A glutamate on a largely nonpolar helix face marked the binding site of YwnA, a putative HTH-type transcriptional regulator from Bacillus subtilis. Every structure and binding effect described here was predicted, not measured.

Target sequence: MINSRLAVAIHILSLISMDEKTSSEIIADSVNTNPVVVRRMISLLKKADILTSRAGVPGASLKKDPADISLLEVYRAVQKQEELFAVHENPNPKCPVGKKIQNALDETFESVQRAMENELASKSLKDVMNHLF

Starting minibinder: DREREAREFRRRMGEELEQLGDFGEEILVRVYLRLNPAQRRVFVAWLRAEYEEEERERRARRRQ

Here is the predicted structure of the unmutated complex.
């Protein structure tokens, strides 16, 4: 689901969008975290092709316009798990009633996950920045 | 009615939403409003579990 990692990542991206030369130390002060966490987040965002950098050029920059960066791709870049909601497995597949209950729970969890992913996908970094300013 | 339901969600989540900031709260409110009652219960339970896990991790870091 949405967590503090997503919030921190969005804050980092907003600051970089405003000033590509912003250091990880300045970002860490703004987010109220340490620079090691910021550098780790920047590395994840680079791996996801949301941020880019060039050798010999300090800082990082957005690889595409803030309007083209969905919050879903930001979330997936900084989450350790690919799914927003972990499905608990029931090890008793031989019980017909238990299997029906587990299937109903799985469908509900999947619907919540889809609603969350749809909302994140419908929002861009530019939408966040416009809300803030 | 949508505003009333949003206030209900904010009341239920309180401290958990505070950690996510205003933007995170807005996203979660919009998700909540799209869900039916059964889905809302699952959503709220999941958010509380996520908050508790983050609190445990935060406390563990302070002890180091």

That glutamate, target Glu119, formed salt bridges with Arg30 and Arg34 on the binder's second helix, while the third helix lay across target Val112 and reached the target's N terminus. The starting design was the first reference, the best design so far, on which each step was built.

Step 1 made F23S and I27T in the second helix. Phe23 had rested against target Ile10, Leu71 and Val128, and Ile27 against target Ile2 and Leu120. The variant came out far behind in the prediction, with no reliable placement on the target. Small hydroxyl side chains probably covered this oily patch poorly, though neither edit was tested alone.

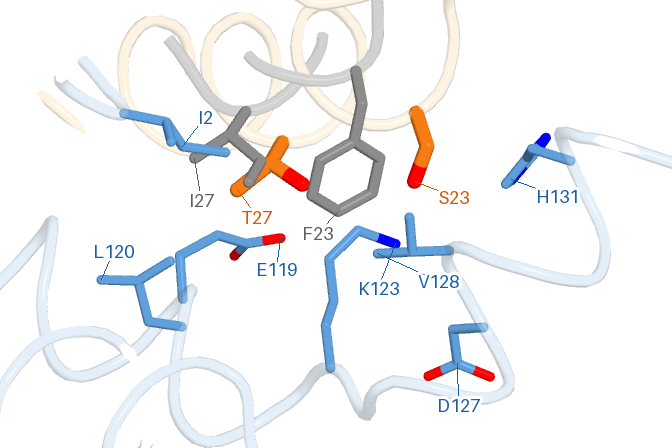
F23S and I27T, with old side chains gray, new ones orange and target residues, including Ile2, Leu120 and Val128, blue. Dashes in these pictures mark polar contacts in a single prediction; a bond that most other predictions lack is treated as absent in the text.

Step 2 paired F23V, at that same Ile10, Leu71 and Val128 patch, with A45M, at a third-helix position lacking steady target contact. The prediction put this design far ahead, and it became the reference. Val23 kept only target Val128, and Met45 found no lasting partner. These contacts did not explain the gain or reveal which edit produced it.

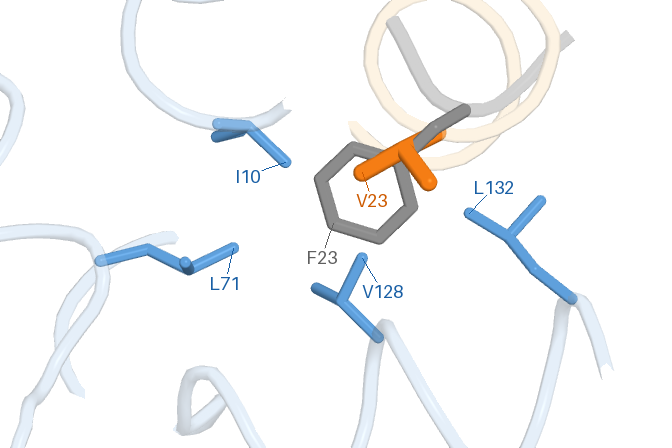
F23V beside target Ile10, Leu71, Val128 and Leu132.

Step 3 introduced V31M and F43I. Val31 had sat against target Ala115, Met116 and Glu119, and Phe43 against target Met1, Val112 and Met116. The pair fell far behind, leaving no trustworthy model of the complex. A longer methionine may have crowded the target helix, or the β-branched isoleucine may have fitted badly.

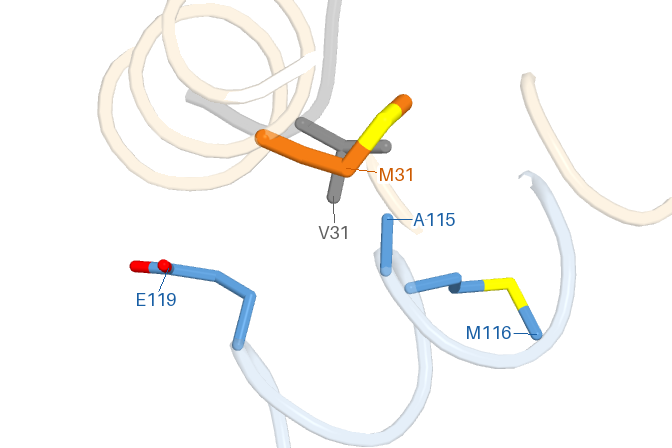
V31M with target Ala115, Met116 and Glu119.

Step 4 combined D1S, F43L and E54D. The binder's Asp1 had no steady partner, Phe43 touched target Met1, Val112 and Met116, and Glu54 leaned on and hydrogen-bonded to target Ser4. This design came out ahead, and all three edits were carried forward. Leu43 retained Met1 and Val112, Asp54 kept the bonds to Ser4's backbone and side chain, and Ser1 stayed free. Binder Leu20, Val23 and Gln39 gained target Ile2, Ile10 and Thr108, respectively, suggesting that shorter side chains let the helices settle closer.

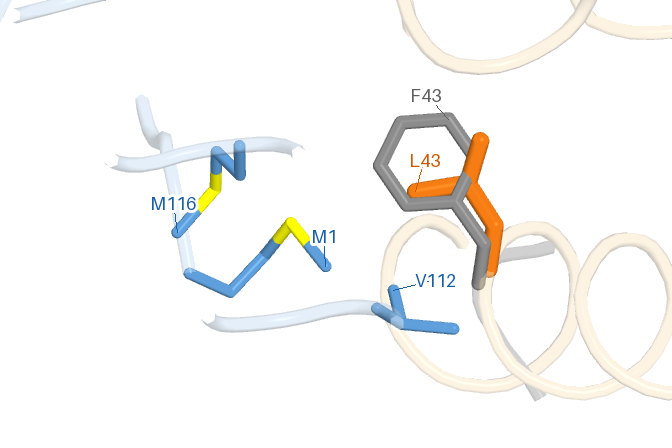
F43L with target Met1, Val112 and Met116.

Step 5 tried Q19R and E53R. Gln19, in the first helix, had only grazed target Ser4 and Ala7, and Glu53 had no regular contact. The prediction was about level, so the reference stood. Arg19 remained marginal, while Arg53 approached the like charge of target Lys80. Both positions seemed too peripheral to matter much.

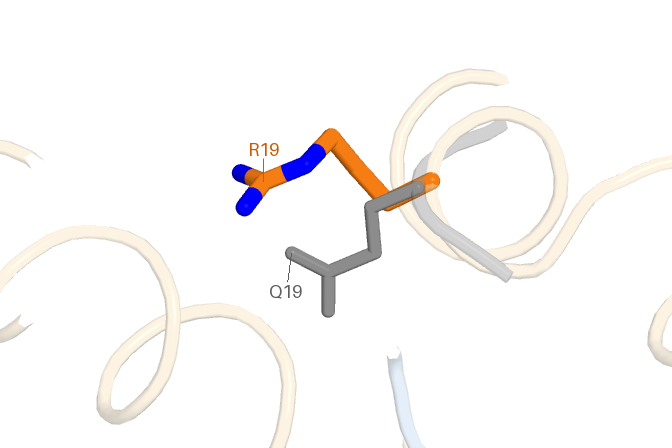
Q19R, with no target residue near enough to draw.

Step 6 joined E53R, at that uncontacted position, to I27N, whose isoleucine had touched target Ile2, Glu119 and Leu120. The result was far behind, and the binder could not be placed with confidence. Since E53R had been tolerated in step 5, the likelier cause was asparagine's polar amide facing nonpolar side chains.

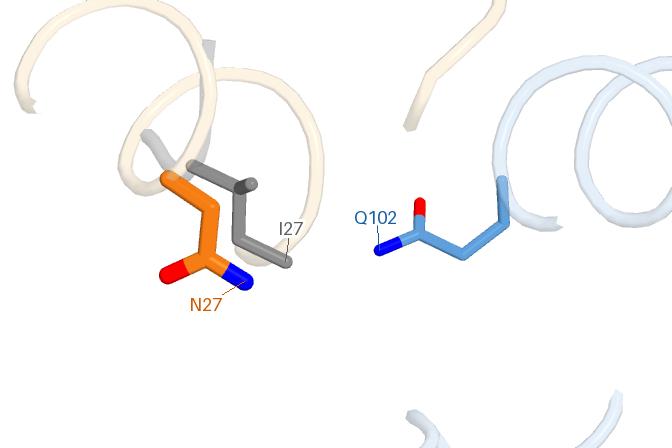
I27N near target Gln102, with the old binder overlaid on the new pose.

Step 7 made V23F, R34P and V42P. Val23 had contacted target Ile10, Val128 and Phe133, Arg34 had paired with target Glu119, and Val42 had nestled against target Thr108, Phe109 and Val112. The design trailed far behind in the prediction, without a dependable pose. Proline lacks the backbone hydrogen that a helix needs, so both contact helices were plausibly distorted.

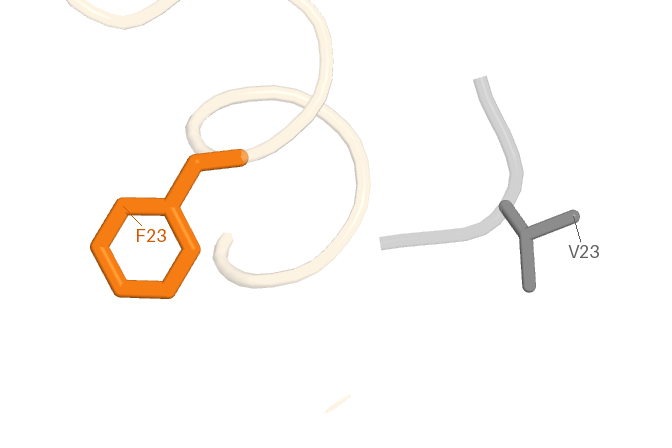
V23F, with the old binder overlaid on the new pose and no target residue within drawing range.

Step 8 brought V42L, L43F and E57R to the third helix. Val42 had met target Thr108, Phe109 and Val112, Leu43 had met target Met1 and Val112, and Glu57 had formed a salt bridge with target Lys80. This variant also landed far behind, its arrangement uncertain. Added bulk around Val112, repulsion from Lys80, or both could have been responsible.

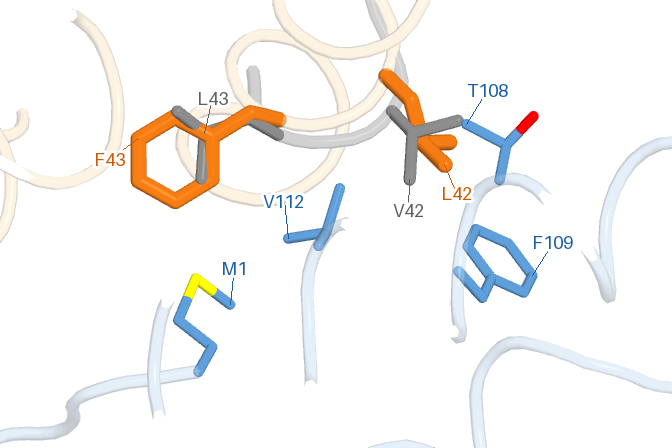
V42L and L43F with target Met1, Thr108, Phe109 and Val112.

Step 9 tested I27K and R30A. Ile27 had covered target Ile2, Glu119 and Leu120, while Arg30 had bridged to Glu119 near the target's positive Lys123. The prediction left the pair far behind and yielded no credible complex. Losing the salt bridge may have contributed, but every design with a polar residue at binder position 27 had now fared badly, suggesting a need for hydrocarbon there.

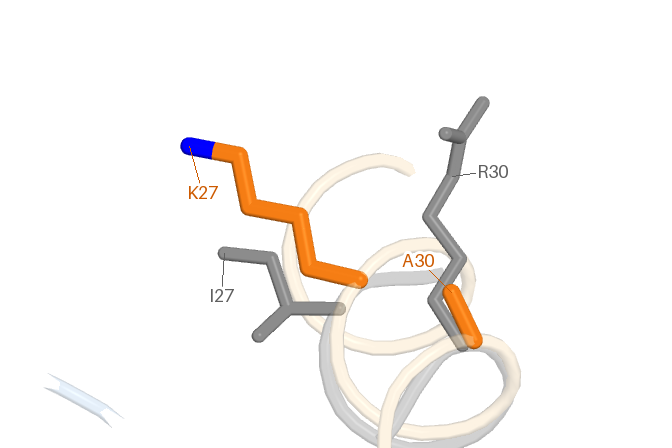
I27K and R30A, with the old binder overlaid on the new pose and no target residue close enough to show.

Step 10 combined V23F, Q39E and D54E. Val23 had touched target Ile10, Val128 and Phe133, Gln39 target Thr108 and Val112, and Asp54 target Ser4. The design ran roughly even with the reference and was not kept. Phe23 lay against target Leu71, Lys123, Val128 and His131, Glu39 hydrogen-bonded to target Ser111, and Glu54 held Ser4. Binder Leu20 and Ile27 lost target Ile2, perhaps offsetting the new contacts.

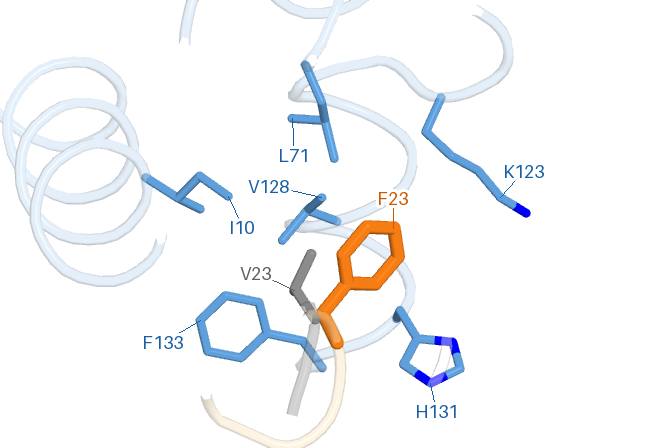
V23F among target Ile10, Leu71, Lys123, Val128, His131 and Phe133.

Step 11 paired Q39E with R61E. Gln39 had rested on target Thr108 and Val112, and Arg61 had merely brushed target Asn34 and Val37. Edging slightly ahead in the prediction, this became the reference. Glu39 kept Val112 and hydrogen-bonded to target Ser111. Glu61 made a backbone hydrogen bond with Asn34, contact with Val37 and a salt bridge to target Arg40. An acid probably suited that arginine better, though the credit could not be divided between the edits.

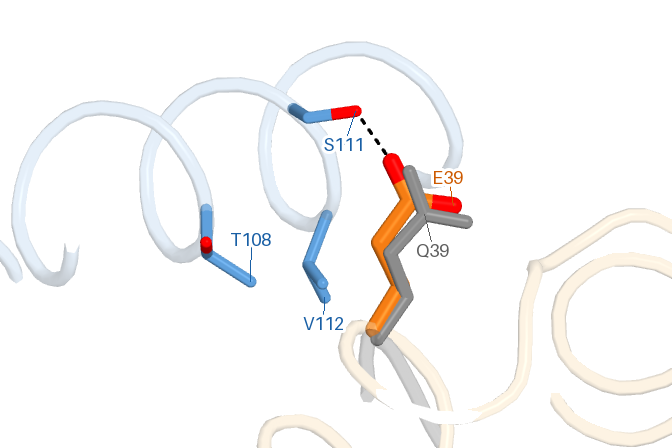
Q39E with target Thr108, Ser111 and Val112.

Step 12 introduced L28A, R34Q and W46M. Leu28 had lain against target Ile2 and Met116, Arg34 had paired with target Glu119, and Trp46 had spanned target Met1, Leu84, Phe109, Val112 and Gln113. The variant came out far behind. Ala28 scarcely reached Ile2, Gln34 only skimmed Glu119, and Met46 touched target Phe85 and Val112. Thinner nonpolar packing, together with the lost salt bridge, was a likely reason.

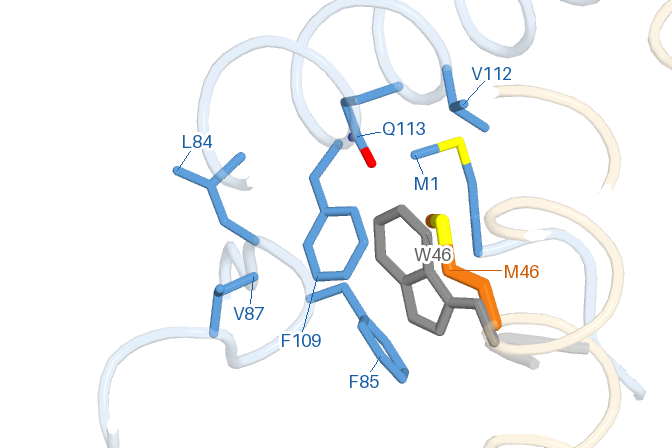
W46M with target residues including Met1, Leu84, Phe85, Phe109 and Val112.

Step 13 made V23F and V31A. Val23 had faced target Ile10, Val128 and Phe133, and Val31 target Ala115, Met116 and Glu119. The prediction hardly moved, and the reference stayed. Phe23 met target Lys123, Asp127, Val128 and His131, while Ala31 retained Ala115 and Met116, so a small residue apparently sufficed there. Phenylalanine had now twice returned without evident cost, which cautioned against crediting step 2 to valine alone.

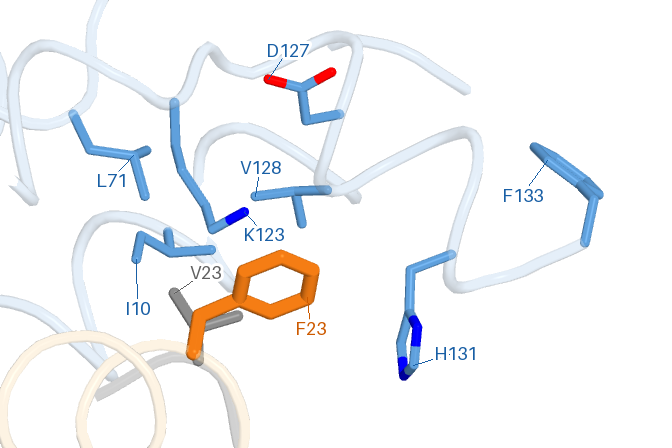
V23F with target residues including Ile10, Lys123, Asp127, Val128 and His131.

Step 14 combined R34Q and W46M with E50A. Arg34 had bridged to target Glu119, Trp46 had covered the patch around target Phe109, and Glu50 had touched target Met1 and hydrogen-bonded to target Asn3. The design came out about level and was not adopted. Gln34 hydrogen-bonded to Glu119, Met46 reached target Met1, Phe109 and Val112, and Ala50 kept Met1. This pointed to L28A as the main liability in step 12, although E50A made the comparison imperfect.

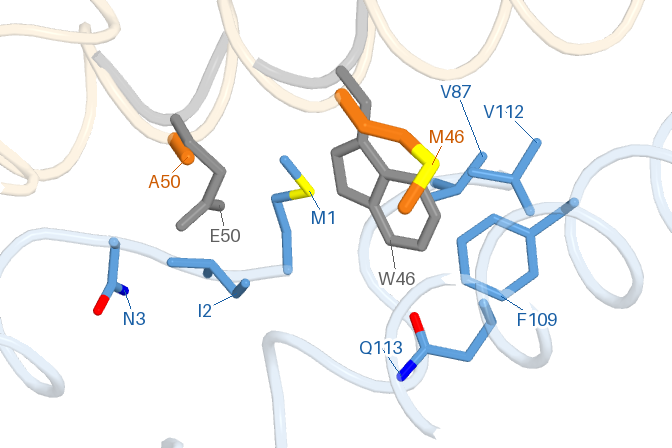
W46M and E50A with target residues including Met1, Asn3, Phe109 and Val112.

The best design was that of step 11, carrying D1S, F23V, Q39E, F43L, A45M, E54D and R61E. It came out far ahead of the start in the prediction, with a confidently modelled interface.

Final sequence: SREREAREFRRRMGEELEQLGDVGEEILVRVYLRLNPAERRVLVMWLRAEYEEDERERRAERRQ

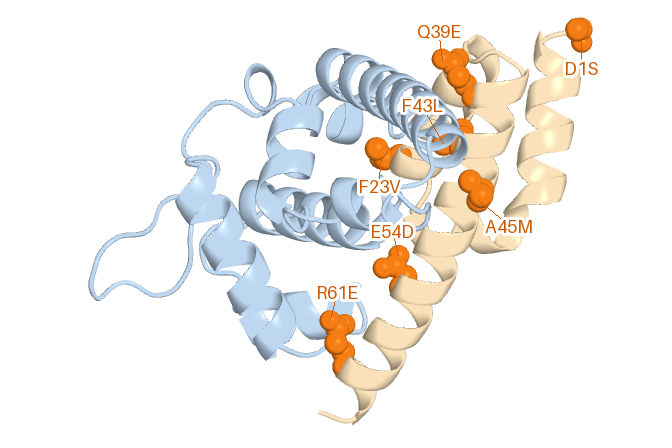
The final complex, with the target pale blue, the binder pale orange and side chains that differ from the start as orange spheres.

The predictions favored a nonpolar core on two binder helices: Ile27 and Leu28 over target Ile2, Met116 and Leu120, and Val42 and Leu43 around target Val112. They accepted valine or alanine at binder position 31, tryptophan or methionine at 46, and valine or, in later backgrounds, phenylalanine at 23. Around this core, the favored design answered target Glu119 with Arg30 and Arg34, the latter apparently replaceable by glutamine. It also set acids at 39, 54, 57 and 61 against target Ser111, Ser4, Lys80 and Arg40, respectively. As far as grouped edits could show, the things to avoid were polar residues at binder position 27, a truncated Leu28, prolines within the contact helices and, less certainly, extra bulk at 31 or 42 and a positive charge at 57.